# A nanobody against an SGNH/GDSL hydrolase family protein

Target, from Mucilaginibacter antarcticus: MDPAPSVPIGVKETSTIVILGSSTAQGFGASSPDSSWAKKLEVFMNKKSKSNFVNLAYGGFTTYHVLPSGCTAPEKIQPDTARNITKALSYKPTLVIISLPNNDVANNYTNKEIVENFGKLTHILDSSKIQYIVFSTQPRDFTTLEQRRQITTLNDTLKAVYGYHFNDFLAALSDTDYFIKPEVAYGDAVHINNAGHTIIFNAISKHALLTNSCKCSVSN

Starting nanobody, numbered sequentially: QVQLVESGGGLVQAGGSLRLSCAASGAPVSTLSITWFRQAPGKEREFVAAVFAVNGSTTYLPSVKGRFTISRDNAKNTVYLQMSSLKPEDTAVYYCGGARRPGSIRPEYYAYWGQGTQVTVSS

All structures and binding outcomes here are computed, not measured.

## CDR1 and CDR2

What happens with threonine in place of the binder's Pro28, which has no steady target contact?

Prediction: The modelled interaction is essentially unchanged. Threonine makes no lasting contact either, and the starting design remains the baseline.

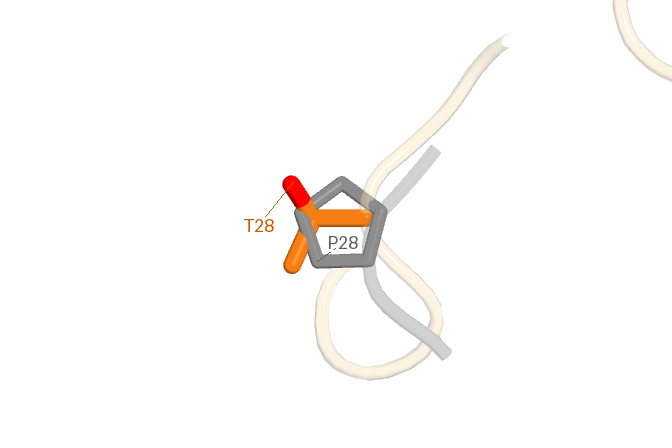
Threonine in place of Pro28, with the old side chain gray and the new orange; target residues, blue in close-ups, are too distant to appear. Here and below, any dashes link polar atoms that lie close in one sampled model; only those that persist from model to model count as bonds in the text.

What about arginine in place of Val54, which rests against the target's Tyr186, Gly187 and Asp188?

Prediction: Binding is predicted to be far weaker, and no reliable pose emerges. A long, charged side chain may not fit where compact valine meets this loop.

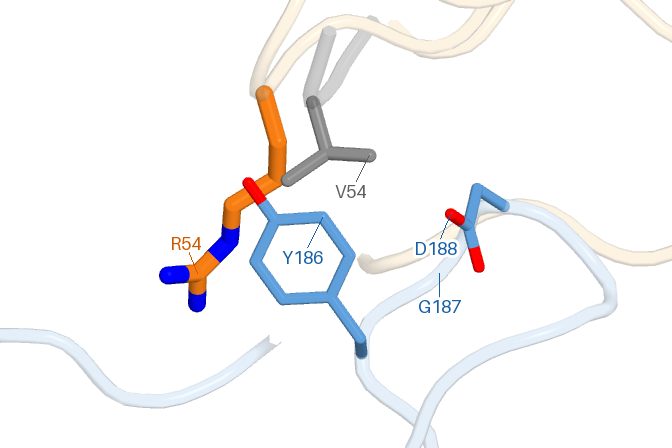
Arginine in place of Val54, beside target Tyr186, Gly187 and Asp188.

How does asparagine fare in place of Phe52, whose ring lies against target Gly187, Asp188 and Ala189?

Prediction: The calculation strongly disfavors it and cannot place the binder with confidence. A small amide probably cannot replace the ring's broad packing surface.

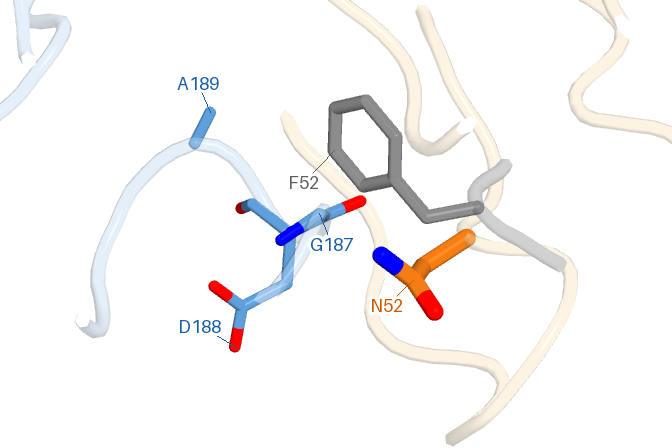
Asparagine in place of Phe52, overlaid on the earlier pose beside target Gly187, Asp188 and Ala189.

## CDR3

What follows from tyrosine in place of Gly103, which forms a backbone-to-backbone hydrogen bond with target Gly187?

Prediction: This step comes out far behind. Tyrosine lies against target Pro182, and the backbone bond disappears. The binder's Pro102, Ser104 and Tyr109 gain contacts with Gly187, Asp141 and Asp175, respectively, suggesting that the bulk pushes CDR3 into a less suitable arrangement.

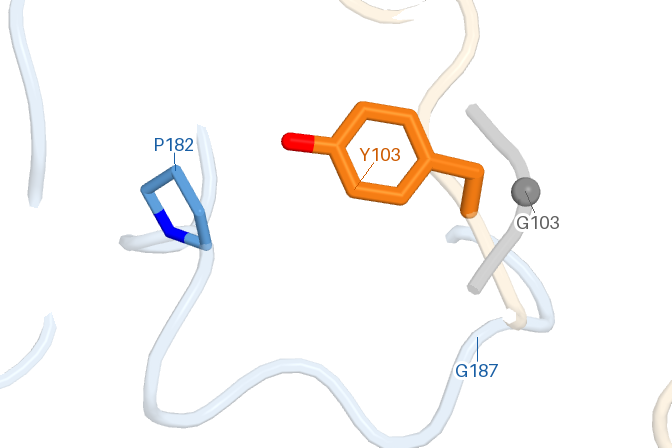
Tyrosine in place of Gly103, with target Pro182 and Gly187.

What does glutamate do in place of Pro107, which has no stable contact with the target?

Prediction: The replacement is predicted to improve binding and joins the baseline. Glutamate also stays clear of the target, so contacts do not explain the gain.

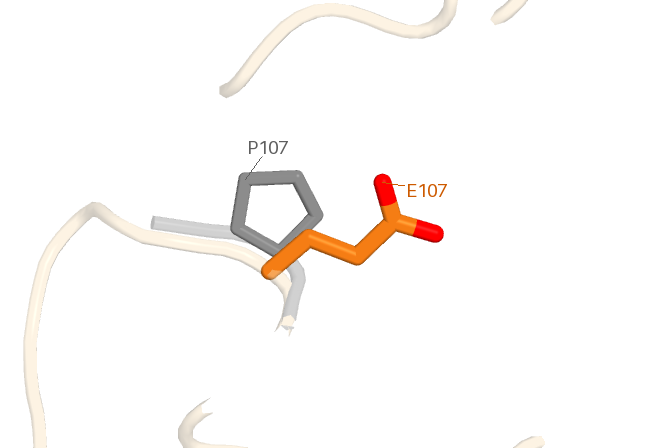
Glutamate in place of Pro107, with no target residue near enough to draw.

## The aromatic contacts and nearby CDR3 positions

How does tryptophan compare in place of Phe52, which in this baseline touches target Asp188 and Ala189?

Prediction: The two come out about level, so phenylalanine stays. Tryptophan also reaches Gly187 and hydrogen-bonds to the Asp188 backbone, but the binder's Gly103 loses its bond to Gly187. The changes may offset each other.

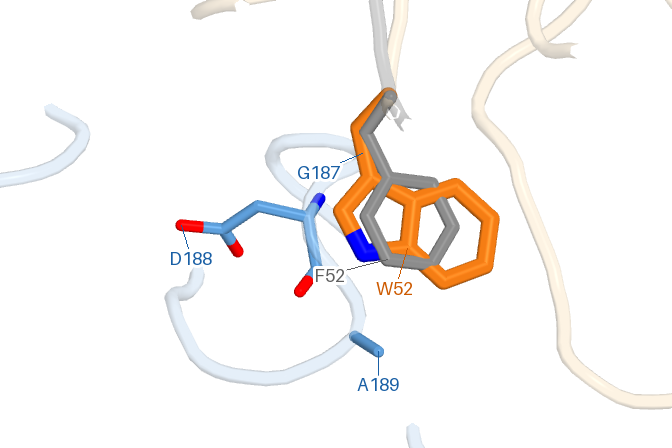
Tryptophan in place of Phe52, beside target Gly187, Asp188 and Ala189.

What is the effect of valine in place of Tyr109, which leans on target Pro182?

Prediction: The modelled interaction gets weaker. Valine keeps no steady contact and is probably too short to reach the proline, a ring that often pairs well with aromatic side chains.

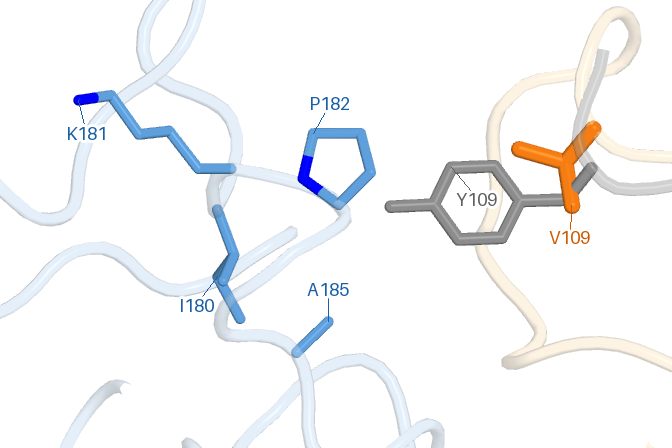
Valine in place of Tyr109, near target Ile180, Lys181, Pro182 and Ala185.

What if tryptophan in place of Phe52 comes with lysine in place of Glu108? The phenylalanine touches target Asp188 and Ala189, while the glutamate has no lasting contact.

Prediction: The pair is favored by the calculation, and both enter the baseline. Tryptophan keeps that packing and hydrogen-bonds to the Asp188 backbone, while the binder's Pro102 now meets Ala185. Lysine makes no steady contact. Since tryptophan alone changed little, lysine probably contributes, perhaps by suiting the acidic target surface, though it is never tried alone.

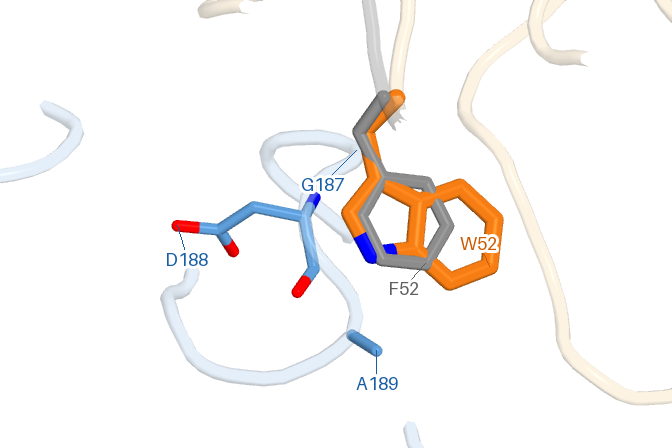
Tryptophan in place of Phe52 in the paired replacement, with target Gly187, Asp188 and Ala189.

How does lysine fare in place of Ala99, a CDR3 residue without steady target contact?

Prediction: This design is predicted to bind more tightly and becomes the baseline. Lysine itself forms no stable contact. The binder's Arg106 trades a hydrogen bond to the Ile180 backbone for one to Thr176, and Pro102 leaves Ala185. The benefit may come indirectly, through loop shape or charge.

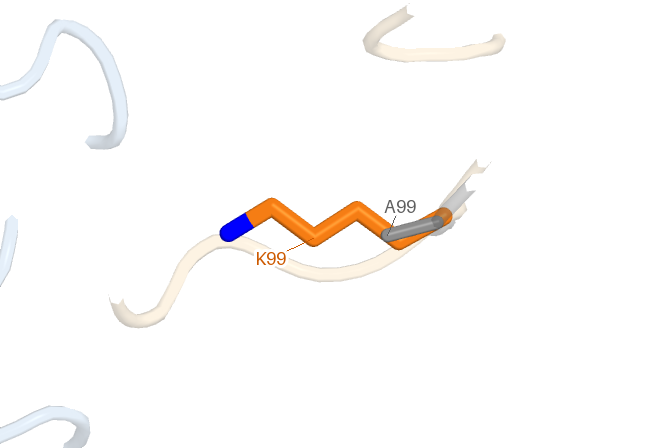
Lysine in place of Ala99, with no target residue close enough to show.

## The contacts at the target's strands and loop

What comes of leucine in place of Val54 together with lysine in place of Arg106? Valine sits against target Tyr186, Gly187 and Asp188. Arginine forms a salt bridge with Asp175, hydrogen-bonds to Thr176 and lies against Phe179.

Prediction: The pair is predicted to impair binding severely, leaving no dependable pose. Leucine may crowd the loop, and lysine lacks arginine's flat, multiply bonding tip, but their effects cannot be separated.

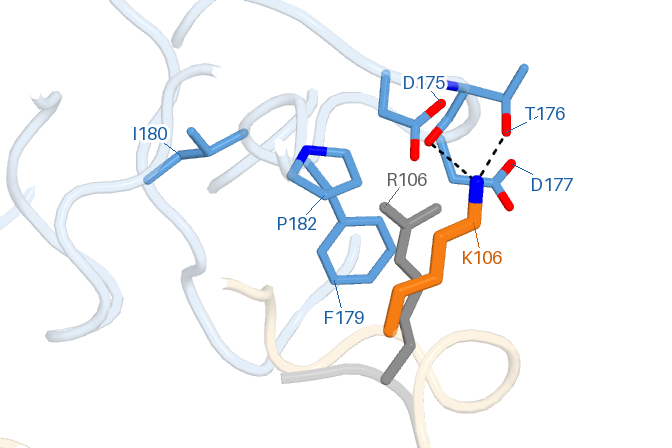
Lysine in place of Arg106, near target Asp175, Thr176, Asp177, Phe179, Ile180 and Pro182.

And what about asparagine alone in place of Arg106, the partner of target Asp175, Thr176 and Phe179?

Prediction: The modelled interaction gets much weaker. Asparagine hydrogen-bonds to Asp175 and Asp177 and still touches Phe179, and the binder's Lys108 forms a salt bridge with Asp177. However, the Asp175 salt bridge and Thr176 bond are gone, as is the bond from the binder's Asn55 to Asp188. The site seems to need arginine's combination of reach, charge and shape.

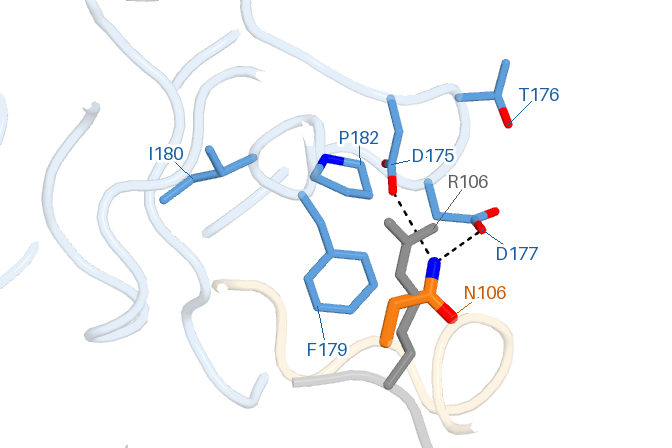
Asparagine in place of Arg106, near target Asp175, Thr176, Asp177, Phe179, Ile180 and Pro182.

## CDR2 and CDR3 around the target's loops

What happens with valine in place of Thr59, a CDR2 residue that only grazes target Thr143, Asp188 and Ala189?

Prediction: It falls far behind in the prediction. Valine brushes the same residues, but the binder's Trp52 loses touch with Gly187, and Arg106 with Thr176. The two side chains are similar in size, so threonine's hydroxyl may matter, although the contacts do not show how.

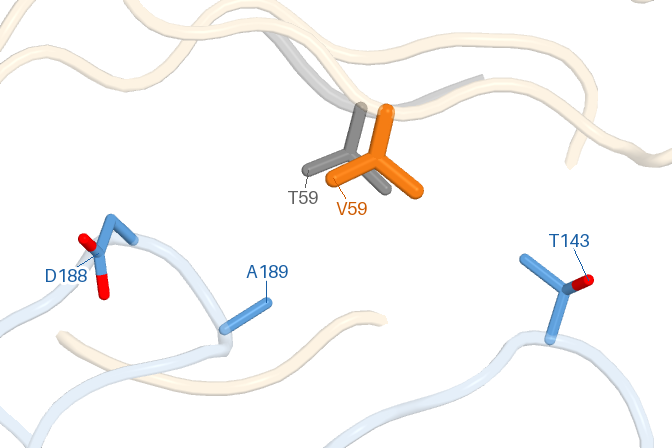
Valine in place of Thr59, with target Thr143, Asp188 and Ala189.

How do arginine in place of Gly103 and histidine in place of Tyr109 work together? Glycine now lightly brushes target Asp141, Pro182 and Ala185, and tyrosine rests on Pro182.

Prediction: The calculation strongly disfavors the combination. Both new residues touch Pro182, and arginine also lies against Ala185 and hydrogen-bonds to its backbone, while Arg106 loses its bond to Thr176. Bulk at 103 is a plausible cause, given the earlier tyrosine result, but histidine may contribute.

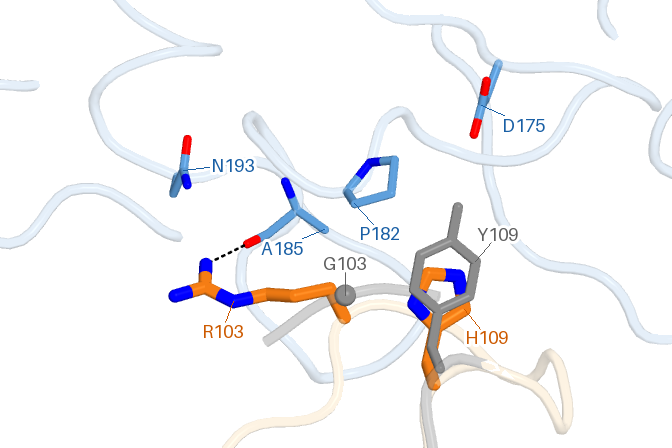
Arginine in place of Gly103 and histidine in place of Tyr109, with target Asp175, Pro182, Ala185 and Asn193.

What results from phenylalanine in place of Trp52 with aspartate in place of Ala111? Tryptophan covers target Gly187, Asp188 and Ala189 and bonds to the Asp188 backbone, while alanine has no steady contact.

Prediction: This design is predicted to bind more weakly, so the baseline stands. Phenylalanine preserves the packing without the hydrogen bond, and aspartate makes no lasting contact. The lost bond, the added negative charge or both could be responsible.

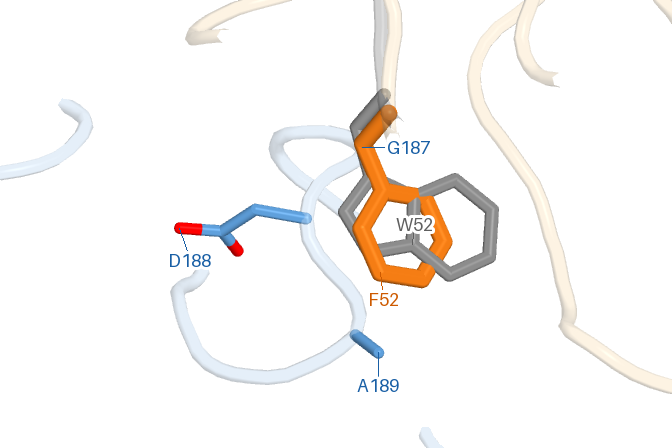
Phenylalanine in place of Trp52, beside target Gly187, Asp188 and Ala189.

## The whole interface

The best design carries Trp52, Lys99, Glu107 and Lys108. It comes out far ahead of the start in the prediction, with a confidently modelled interface.

Its sequence: QVQLVESGGGLVQAGGSLRLSCAASGAPVSTLSITWFRQAPGKEREFVAAVWAVNGSTTYLPSVKGRFTISRDNAKNTVYLQMSSLKPEDTAVYYCGGKRRPGSIREKYYAYWGQGTQVTVSS

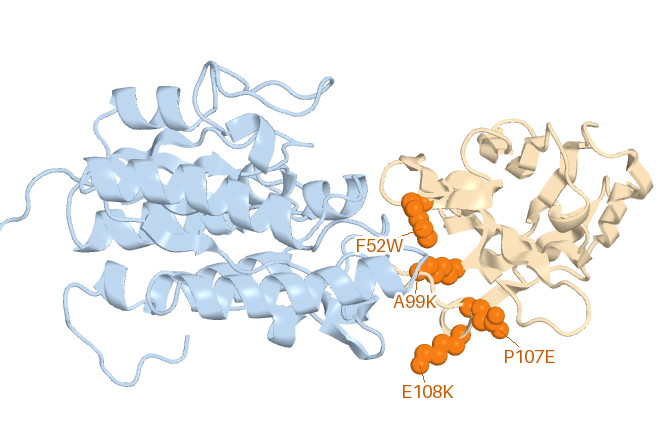
The final complex, with the target pale blue, the binder pale orange and the changed side chains as orange spheres.

What does this target want from a binder?

Against the target's loop from Tyr186 to Ala189, the predictions favor a large aromatic residue at binder position 52 and compact valine at 54, with Asn55 bonding to Asp188. At the strands they favor arginine at 106, engaging Asp175, Thr176 and Phe179, and nearby they favor tyrosine at 109 against Pro182. Ile105 meets Asp141, Thr143 and Phe179, and framework Phe47 and Pro62 meet Thr143 and Thr144, though these three positions and Asn55 are never varied.

The calculations argue against asparagine at 52 or 106, arginine at 54, bulk in place of Gly103, and valine in place of Thr59 or Tyr109. Extra contacts alone are a poor guide: every favored step includes a charged CDR3 replacement with no steady target contact of its own.